# Mutating a nanobody against a cupredoxin-like domain

The target is an EfeO-type cupredoxin-like domain-containing protein from Geodermatophilaceae, possibly a single domain of it. Its site consists mostly of loops.

Target: MGTVTTAEDGVQEVTIQTPDDYVFVPDTFTVAPGRVRLTVQSTAAQATHNFRFTPGAGVEEIPEEIPLLAAGDTETIEFEVTAPGDHPFECSFHVQLGQIGVMTVRG

Starting nanobody: QLQLVESGGGLVQAGGSMRLSCAASGSVRVYLSGWHRQAPGKQRELVAAILGGVTYYDDSVKGRFTISRDNTKNTVYLQMNSLKVEDTAVYYCAREVKTGGKATKYWGQGTQVTVSS

This is the structural model for those sequences.
Amino acid sequence: MGTVTTAEDGVQEVTIQTPDDYVFVPDTFTVAPGRVRLTVQSTAAQATHNFRFTPGAGVEEIPEEIPLLAAGDTETIEFEVTAPGDHPFECSFHVQLGQIGVMTVRG
Amino acid sequence: QLQLVESGGGLVQAGGSMRLSCAASGSVRVYLSGWHRQAPGKQRELVAAILGGVTYYDDSVKGRFTISRDNTKNTVYLQMNSLKVEDTAVYYCAREVKTGGKATKYWGQGTQVTVSS
């Protein structure tokens, strides 16, 4: 979990979790340029989450998002990144509680 | 410790409008407010949620329903416009709070909304 692996089709796969304490676990990970398959797994019993890359904050826009991640749900998005740099992400409900993180695209 | 009371439900003709209210008793910090609905024989589903200026709407209600909050009254509203028969359900308000660093969800008793054709 949090470890990035490359599937046989070349897609980088990574899973992060959201528990009942309004955080991402892990809240950082690094990928290379290319296709990414990101899975967000709620381990929460009660908490409601979502996931998006923070608009306007990354080196390029990633519009794929999970608008609702109910307690216990798992959702997957796929996207492509081309430029090295950081992509902050957030649960848009809980940014002010510190439910934020960073995906880094390495150079 | 938190009690939620819904009001404003009832019978309405298709195409009509209705406003639901959810008043809270108790003084706790809220980490998400939402409206869910449960139609007969179906699972309860989240319809809309709000915290601060951030909102969520299920696709089936987007553009027709609006969630809002009045901080001075500790009350959350659901304005439902252009109502359809398929909106018929018991509507529950919910609020997430933290107890011991973990989310706890409180529910109201529910209010019936019936949309007649």

The binder's CDR3 loop meets target Asp20, Tyr22 and Gln46 to Thr48, while CDR1 and CDR2 gather around target Phe93. Numbering is sequential along each chain, not an antibody scheme. Mutated residues are always the binder's. All structures and binding changes here are computed predictions, not laboratory observations.

## Variant 1: glycine 101 to asparagine, alanine 103 to proline

Gly101 grazes target Asp20 and Asp21. Ala103 shares a backbone hydrogen bond with target Asp20 and lies against Tyr22, Gln46 and Ala47. In your opinion, do these mutations push predicted affinity up or down?

Result: Far down. No reliable bound arrangement emerges. Proline lacks an amide hydrogen and may break the backbone pairing, though Asn101 could also contribute.

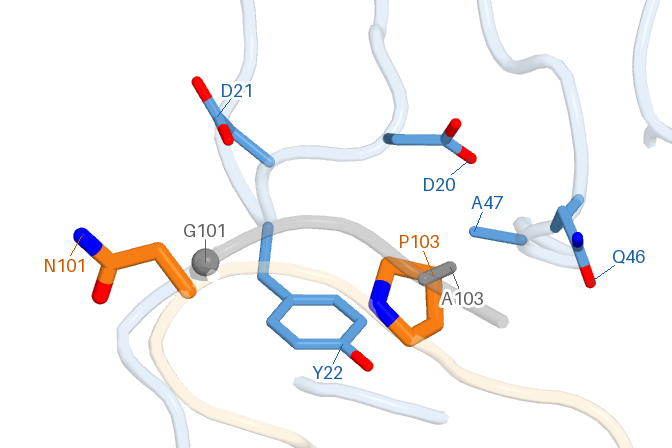
Alanine 103 to proline and glycine 101 to asparagine (old side chains gray, new orange), near target Asp20, Asp21 and Tyr22 (blue). The close-ups each come from a single predicted structure, whose polar contacts are dashed; the discussion ignores those that don't recur across predictions.

## Variant 2: threonine 99 to isoleucine, lysine 105 to asparagine

Thr99 has no lasting contact; Lys105 rests against target Gln46 and hydrogen-bonds to its backbone. How would you summarise the consequence for binding?

Result: Enhanced predicted binding, making this the running best. Asn105 keeps that bond and adds one from its own backbone to Gln46, while Ile99 stays unengaged. Binder Glu96 gains a hydrogen bond to target His94 as binder Tyr31 loses one. A better-seated CDR3 is plausible, but neither mutation is isolated.

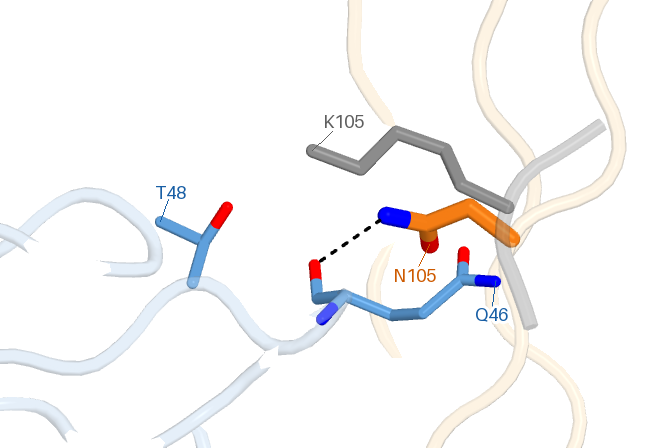
Lysine 105 to asparagine, with target Gln46 and Thr48.

## Variant 3: glycine 101 to isoleucine, alanine 103 to tyrosine

Gly101 skims target Asp20 to Tyr22, and Ala103 pairs with the Asp20 backbone. Is this a better binder, a worse binder, or equivalent?

Result: A far worse binder, as modelled, with no convincing placement. Two bulky replacements may crowd a closely fitted turn.

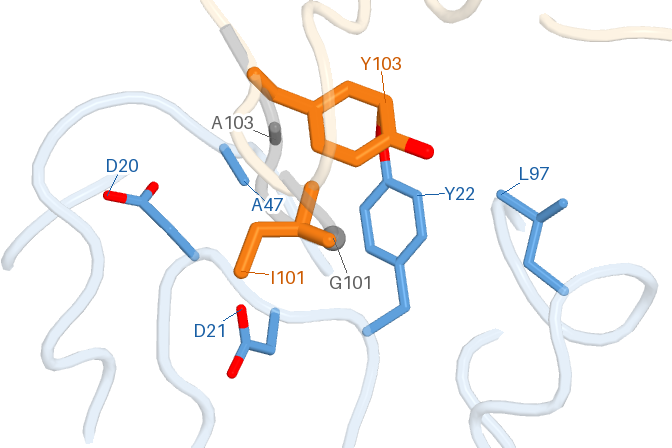
Alanine 103 to tyrosine and glycine 101 to isoleucine, near target Asp20, Asp21 and Tyr22.

## Variant 4: lysine 98 to proline, threonine 104 to alanine

Lys98 leans on target Tyr22; Thr104 brushes target Gln46. Does this variant bind more tightly than the running best?

Result: No; predicted binding is weaker. Both contacts survive, so they do not explain the loss. Proline may constrain CDR3 unfavorably.

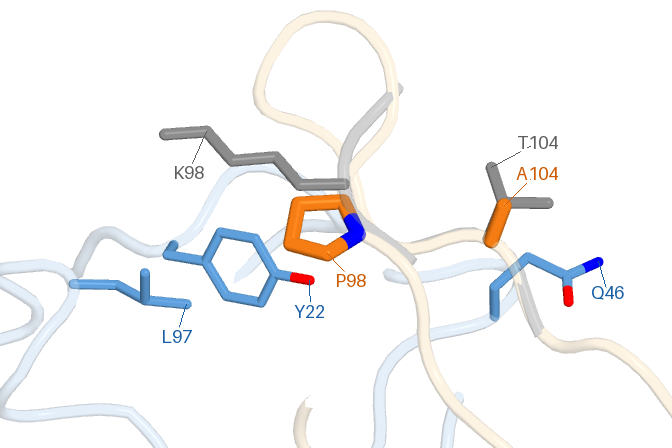
Lysine 98 to proline and threonine 104 to alanine, with target Tyr22 and Gln46.

## Variant 5: valine 54 to isoleucine, isoleucine 99 to threonine, asparagine 105 to lysine

Val54 touches target Ser92, Ile99 has no regular partner, and Asn105 hydrogen-bonds with target Gln46. Would you keep this variant or drop it?

Result: Drop it; predicted binding suffers greatly, and the complex is poorly defined. This is the starting sequence plus Ile54, so the large fall suggests a cost beyond undoing variant 2.

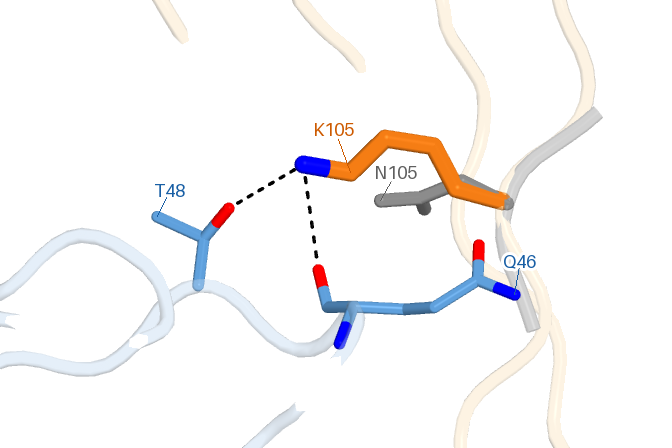
Asparagine 105 to lysine, beside target Gln46 and Thr48.

## Variant 6: lysine 98 to leucine, asparagine 105 to tyrosine

Lys98 contacts target Tyr22, and Asn105 bonds to target Gln46. Do you expect affinity to move up or down?

Result: Sharply down in the prediction, with no dependable docking. Branched leucine may fit Tyr22 less well than flexible lysine, or Tyr105 may be too large.

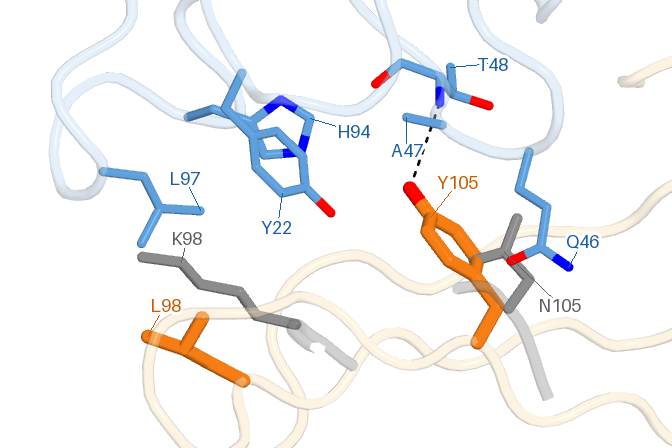
Asparagine 105 to tyrosine and lysine 98 to leucine, near target Tyr22 and Gln46.

## Variant 7: valine 97 to leucine, alanine 103 to glutamate, asparagine 105 to aspartate

On the target, Val97 grazes Tyr22, Ala103 bonds to Asp20, and Asn105 bonds to Gln46. What, in short, happens to binding?

Result: Greatly reduced predicted binding, without a credible complex. Repulsion between the added acids and target Asp20 and Asp21 is one possibility; crowding is another.

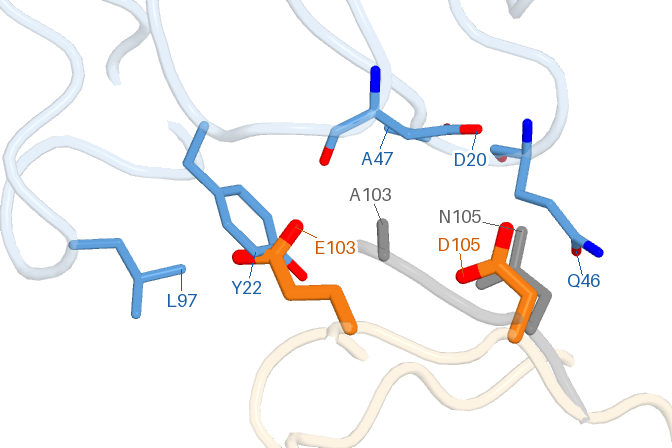
Alanine 103 to glutamate and asparagine 105 to aspartate, laid onto the earlier design's pose near target Asp20, Tyr22 and Gln46.

## Variant 8: tyrosine 56 to glutamine, valine 97 to tryptophan

Tyr56 covers target Pro67, Leu68 and Phe93; Val97 just reaches target Tyr22. Better binder, worse binder, or equivalent?

Result: A worse binder, by prediction. Both new residues keep those partners. Binder Leu46, Ala49 and Leu51 gain packing, but binder Glu96 loses its bond to target His94, and binder Tyr31 and Lys102 leave target Leu97 and Asp21, respectively. Bulky Trp97 may displace its neighbors.

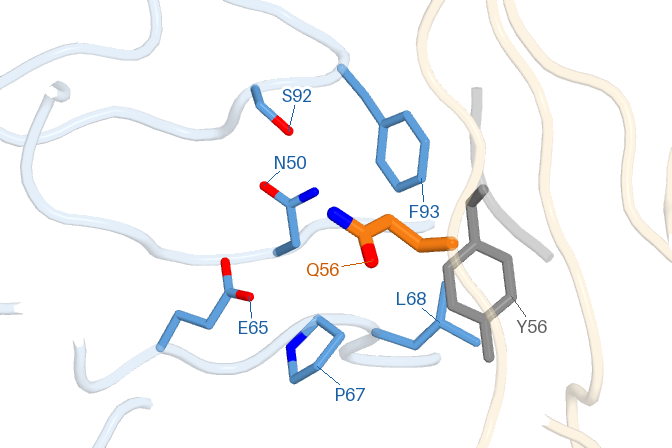
Tyrosine 56 to glutamine, with target Pro67, Leu68 and Phe93.

## Variant 9: valine 54 to arginine, alanine 103 to isoleucine

Val54 meets target Ser92, while Ala103 nestles among target Asp20, Tyr22 and Ala47. Is binding tighter than for the running best?

Result: No; computed binding is far weaker, and the binder's position is uncertain. Position 103 again may lack room, although the charge of Arg54 could also matter.

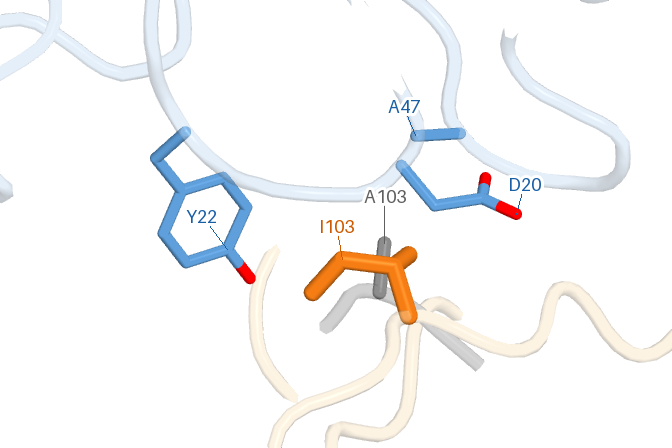
Alanine 103 to isoleucine, among target Asp20, Tyr22 and Ala47.

## Variant 10: arginine 29 to tyrosine, tyrosine 56 to leucine

In CDR1, Arg29 hydrogen-bonds to target Gln96; Tyr56 lies across target Pro67, Leu68 and Phe93. Keep the variant or drop it?

Result: Drop it; modelled binding suffers badly, leaving no trustworthy interface. Losing the arginine's bond or reshaping the packing at 56 could be responsible.

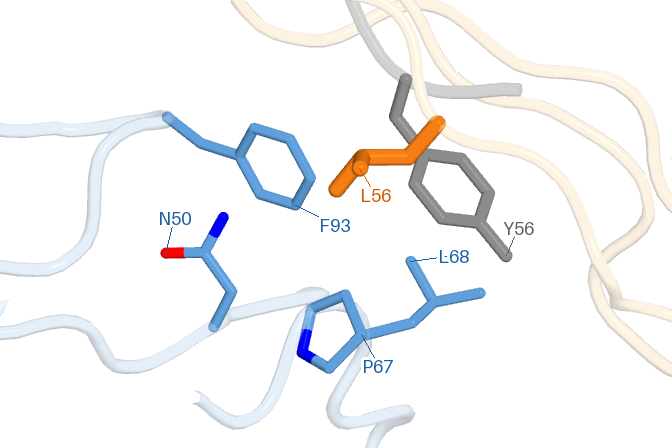
Tyrosine 56 to leucine, near target Pro67, Leu68 and Phe93.

## Variant 11: valine 30 to isoleucine, leucine 51 to alanine

Val30 in CDR1 makes no persistent contact, and Leu51 in CDR2 rests on target Gln96. Which way would you say affinity moves?

Result: Up, as predicted by the model, and this becomes the running best. Ala51 touches target Phe93, while Ile30 remains outside the interface. The small methyl group may let CDR2 settle against the ring, though Ile30 could help indirectly.

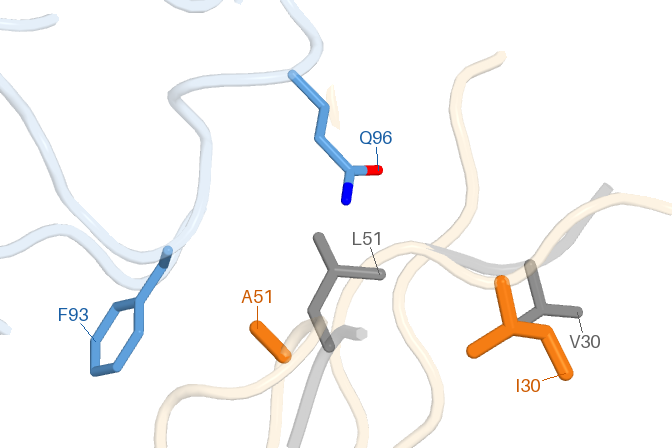
Leucine 51 to alanine and valine 30 to isoleucine, with target Phe93 and Gln96.

## Variant 12: glutamate 96 to tyrosine, asparagine 105 to glutamine

Glu96 touches target Tyr22 and hydrogen-bonds to His94; Asn105 bonds to target Gln46. How would you sum up the effect?

Result: Much reduced predicted binding, with no clear binding mode. Tyrosine probably cannot replace a carboxylate in this polar spot, and the longer Gln105 may add to the loss.

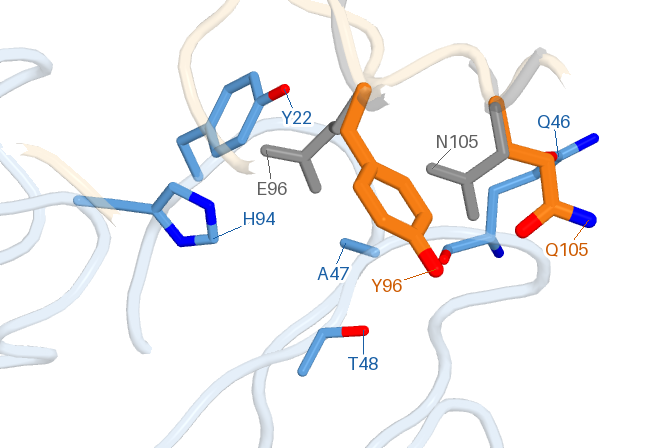
Glutamate 96 to tyrosine and asparagine 105 to glutamine, laid onto the earlier design's pose near target Tyr22, Gln46 and His94.

## Variant 13: alanine 51 to tyrosine, valine 97 to tryptophan

Ala51 sits against target Phe93, and Val97 skims target Tyr22. Do you rate this binder better, worse, or equivalent?

Result: Far worse in the model. Tyr51 contacts target Leu97 instead of Phe93, and Trp97 still only grazes Tyr22. Both rings may add bulk that the loops accommodate poorly.

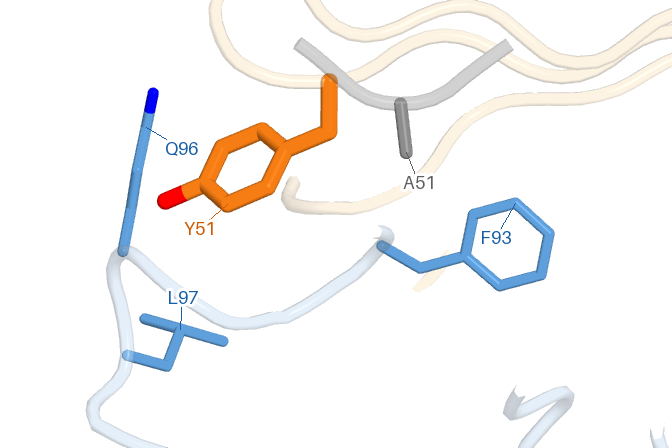
Alanine 51 to tyrosine, with target Phe93, Gln96 and Leu97.

## Variant 14: valine 54 to tyrosine, lysine 98 to proline, threonine 104 to valine

On the target, Val54 touches Ser92 and Phe93, Lys98 meets Tyr22, and Thr104 brushes Gln46. Does this variant hold on more tightly than the running best?

Result: No; binding is predicted to weaken. All three positions keep their partners, so contacts offer no explanation. Pro98, shared with variant 4, is a suspect.

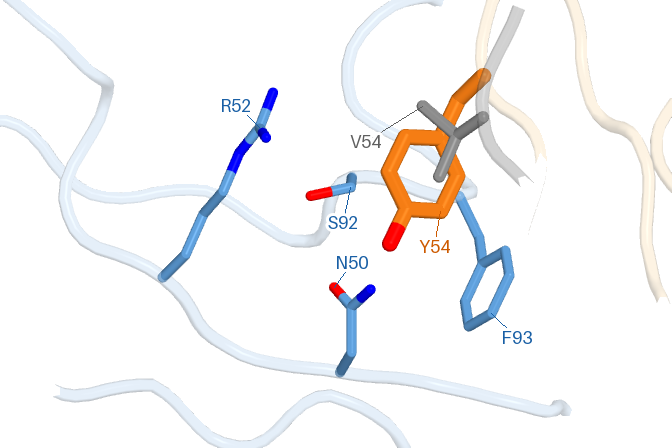
Valine 54 to tyrosine, near target Ser92 and Phe93.

## Variant 15: valine 54 to tyrosine, threonine 104 to valine

Val54 again starts against target Ser92 and Phe93, with Thr104 at the edge of target Gln46. Would you keep this pair or drop it?

Result: Either way; predicted binding hardly shifts, and the running best stays. The contacts persist. Variant 14 differs only by Pro98, which ties its loss to proline, probably through backbone restriction.

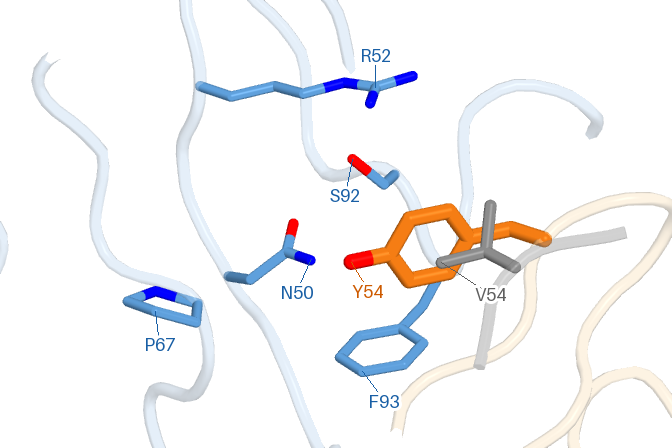
Valine 54 to tyrosine, with target Pro67, Ser92 and Phe93.

## Variant 16: tyrosine 56 to glutamine, threonine 104 to histidine, asparagine 105 to valine

Tyr56 spans target Pro67, Leu68 and Phe93. Thr104 grazes target Gln46, to which Asn105 hydrogen-bonds. In your view, does affinity rise or fall?

Result: Predicted affinity rises, and all three mutations carry forward. Gln56 and His104 retain the old contacts; Val105 keeps its own backbone's bond to Gln46 and packs against it. Binder Leu46 and Ala49 gain target Ala70 and Phe93, respectively, and binder Glu96 bonds to the target's Thr48 backbone. Variant 8 shows the same two packing gains, suggesting that the slimmer Gln56 allows a closer approach, but no mutation is isolated.

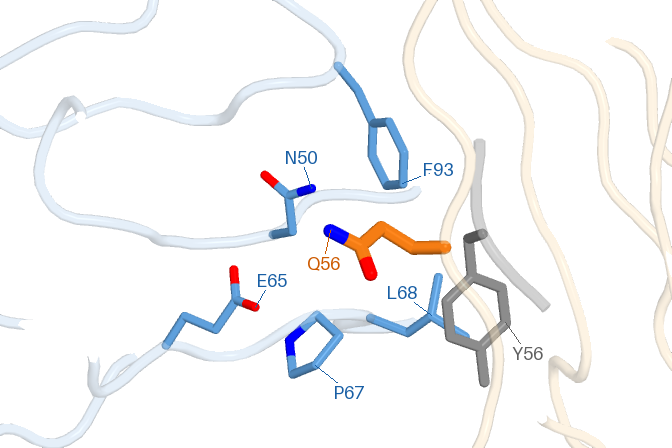
Tyrosine 56 to glutamine, beside target Pro67, Leu68 and Phe93.

## Variant 17: leucine 32 to histidine, glutamate 96 to isoleucine

Leu32 in CDR1 contacts target Thr48 and Phe93. Glu96 hydrogen-bonds to target Tyr22, His94 and the Thr48 backbone. What is the consequence for binding?

Result: Severely reduced predicted binding, with no secure fit. Isoleucine's side chain cannot make those bonds, and histidine brings polarity to a hydrophobic contact; either could account for the loss.

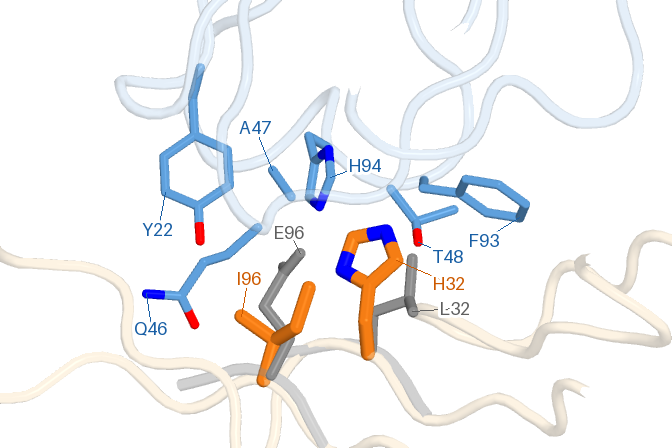
Glutamate 96 to isoleucine and leucine 32 to histidine, laid onto the earlier design's pose near target Tyr22, Thr48, Phe93 and His94.

## What this target wants from a binder

The overall best is variant 16, with a confidently modelled interface and far better predicted binding than the start. It carries Ile30, Ala51, Gln56, Ile99, His104 and Val105.

Final sequence: QLQLVESGGGLVQAGGSMRLSCAASGSVRIYLSGWHRQAPGKQRELVAAIAGGVTQYDDSVKGRFTISRDNTKNTVYLQMNSLKVEDTAVYYCAREVKIGGKAHVYWGQGTQVTVSS

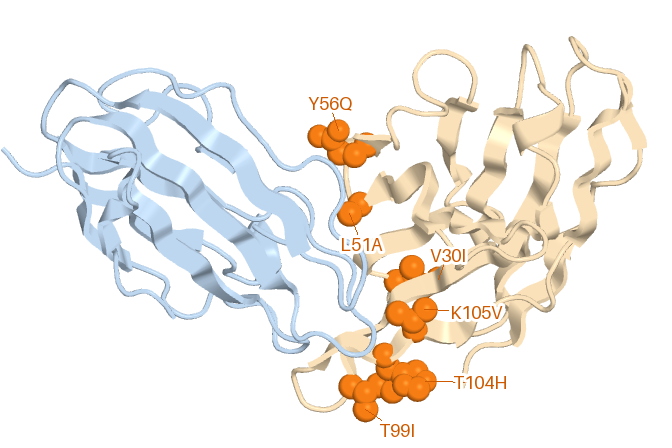
The whole final complex, with the target pale blue, the binder pale orange and side chains that differ from the start as orange spheres.

In CDR3, the predictions favor a carboxylate at 96 to hydrogen-bond with target Tyr22, His94 and Thr48, lysine at 98 against Tyr22, and small alanine at 103, whose backbone pairs with target Asp20. At 105 they favor a compact residue, asparagine or valine, with its backbone bonded to target Gln46.

Around target Phe93, they favor nonpolar packing from binder Leu32, Ala49, Ala51 and Val54, with Gln56 alongside. Binder Tyr31 covers target Leu97, and framework Leu46 meets target Leu68 and Ala70. Binder position 104 appears tolerant, and 54 accepts tyrosine, although variants with isoleucine or arginine there fare badly.

The predictions disfavor proline at 98. Less certainly, since these mutations always come with others, they also disfavor replacing Glu96, enlarging Gly101 or Ala103, and placing large rings at 51 or 97.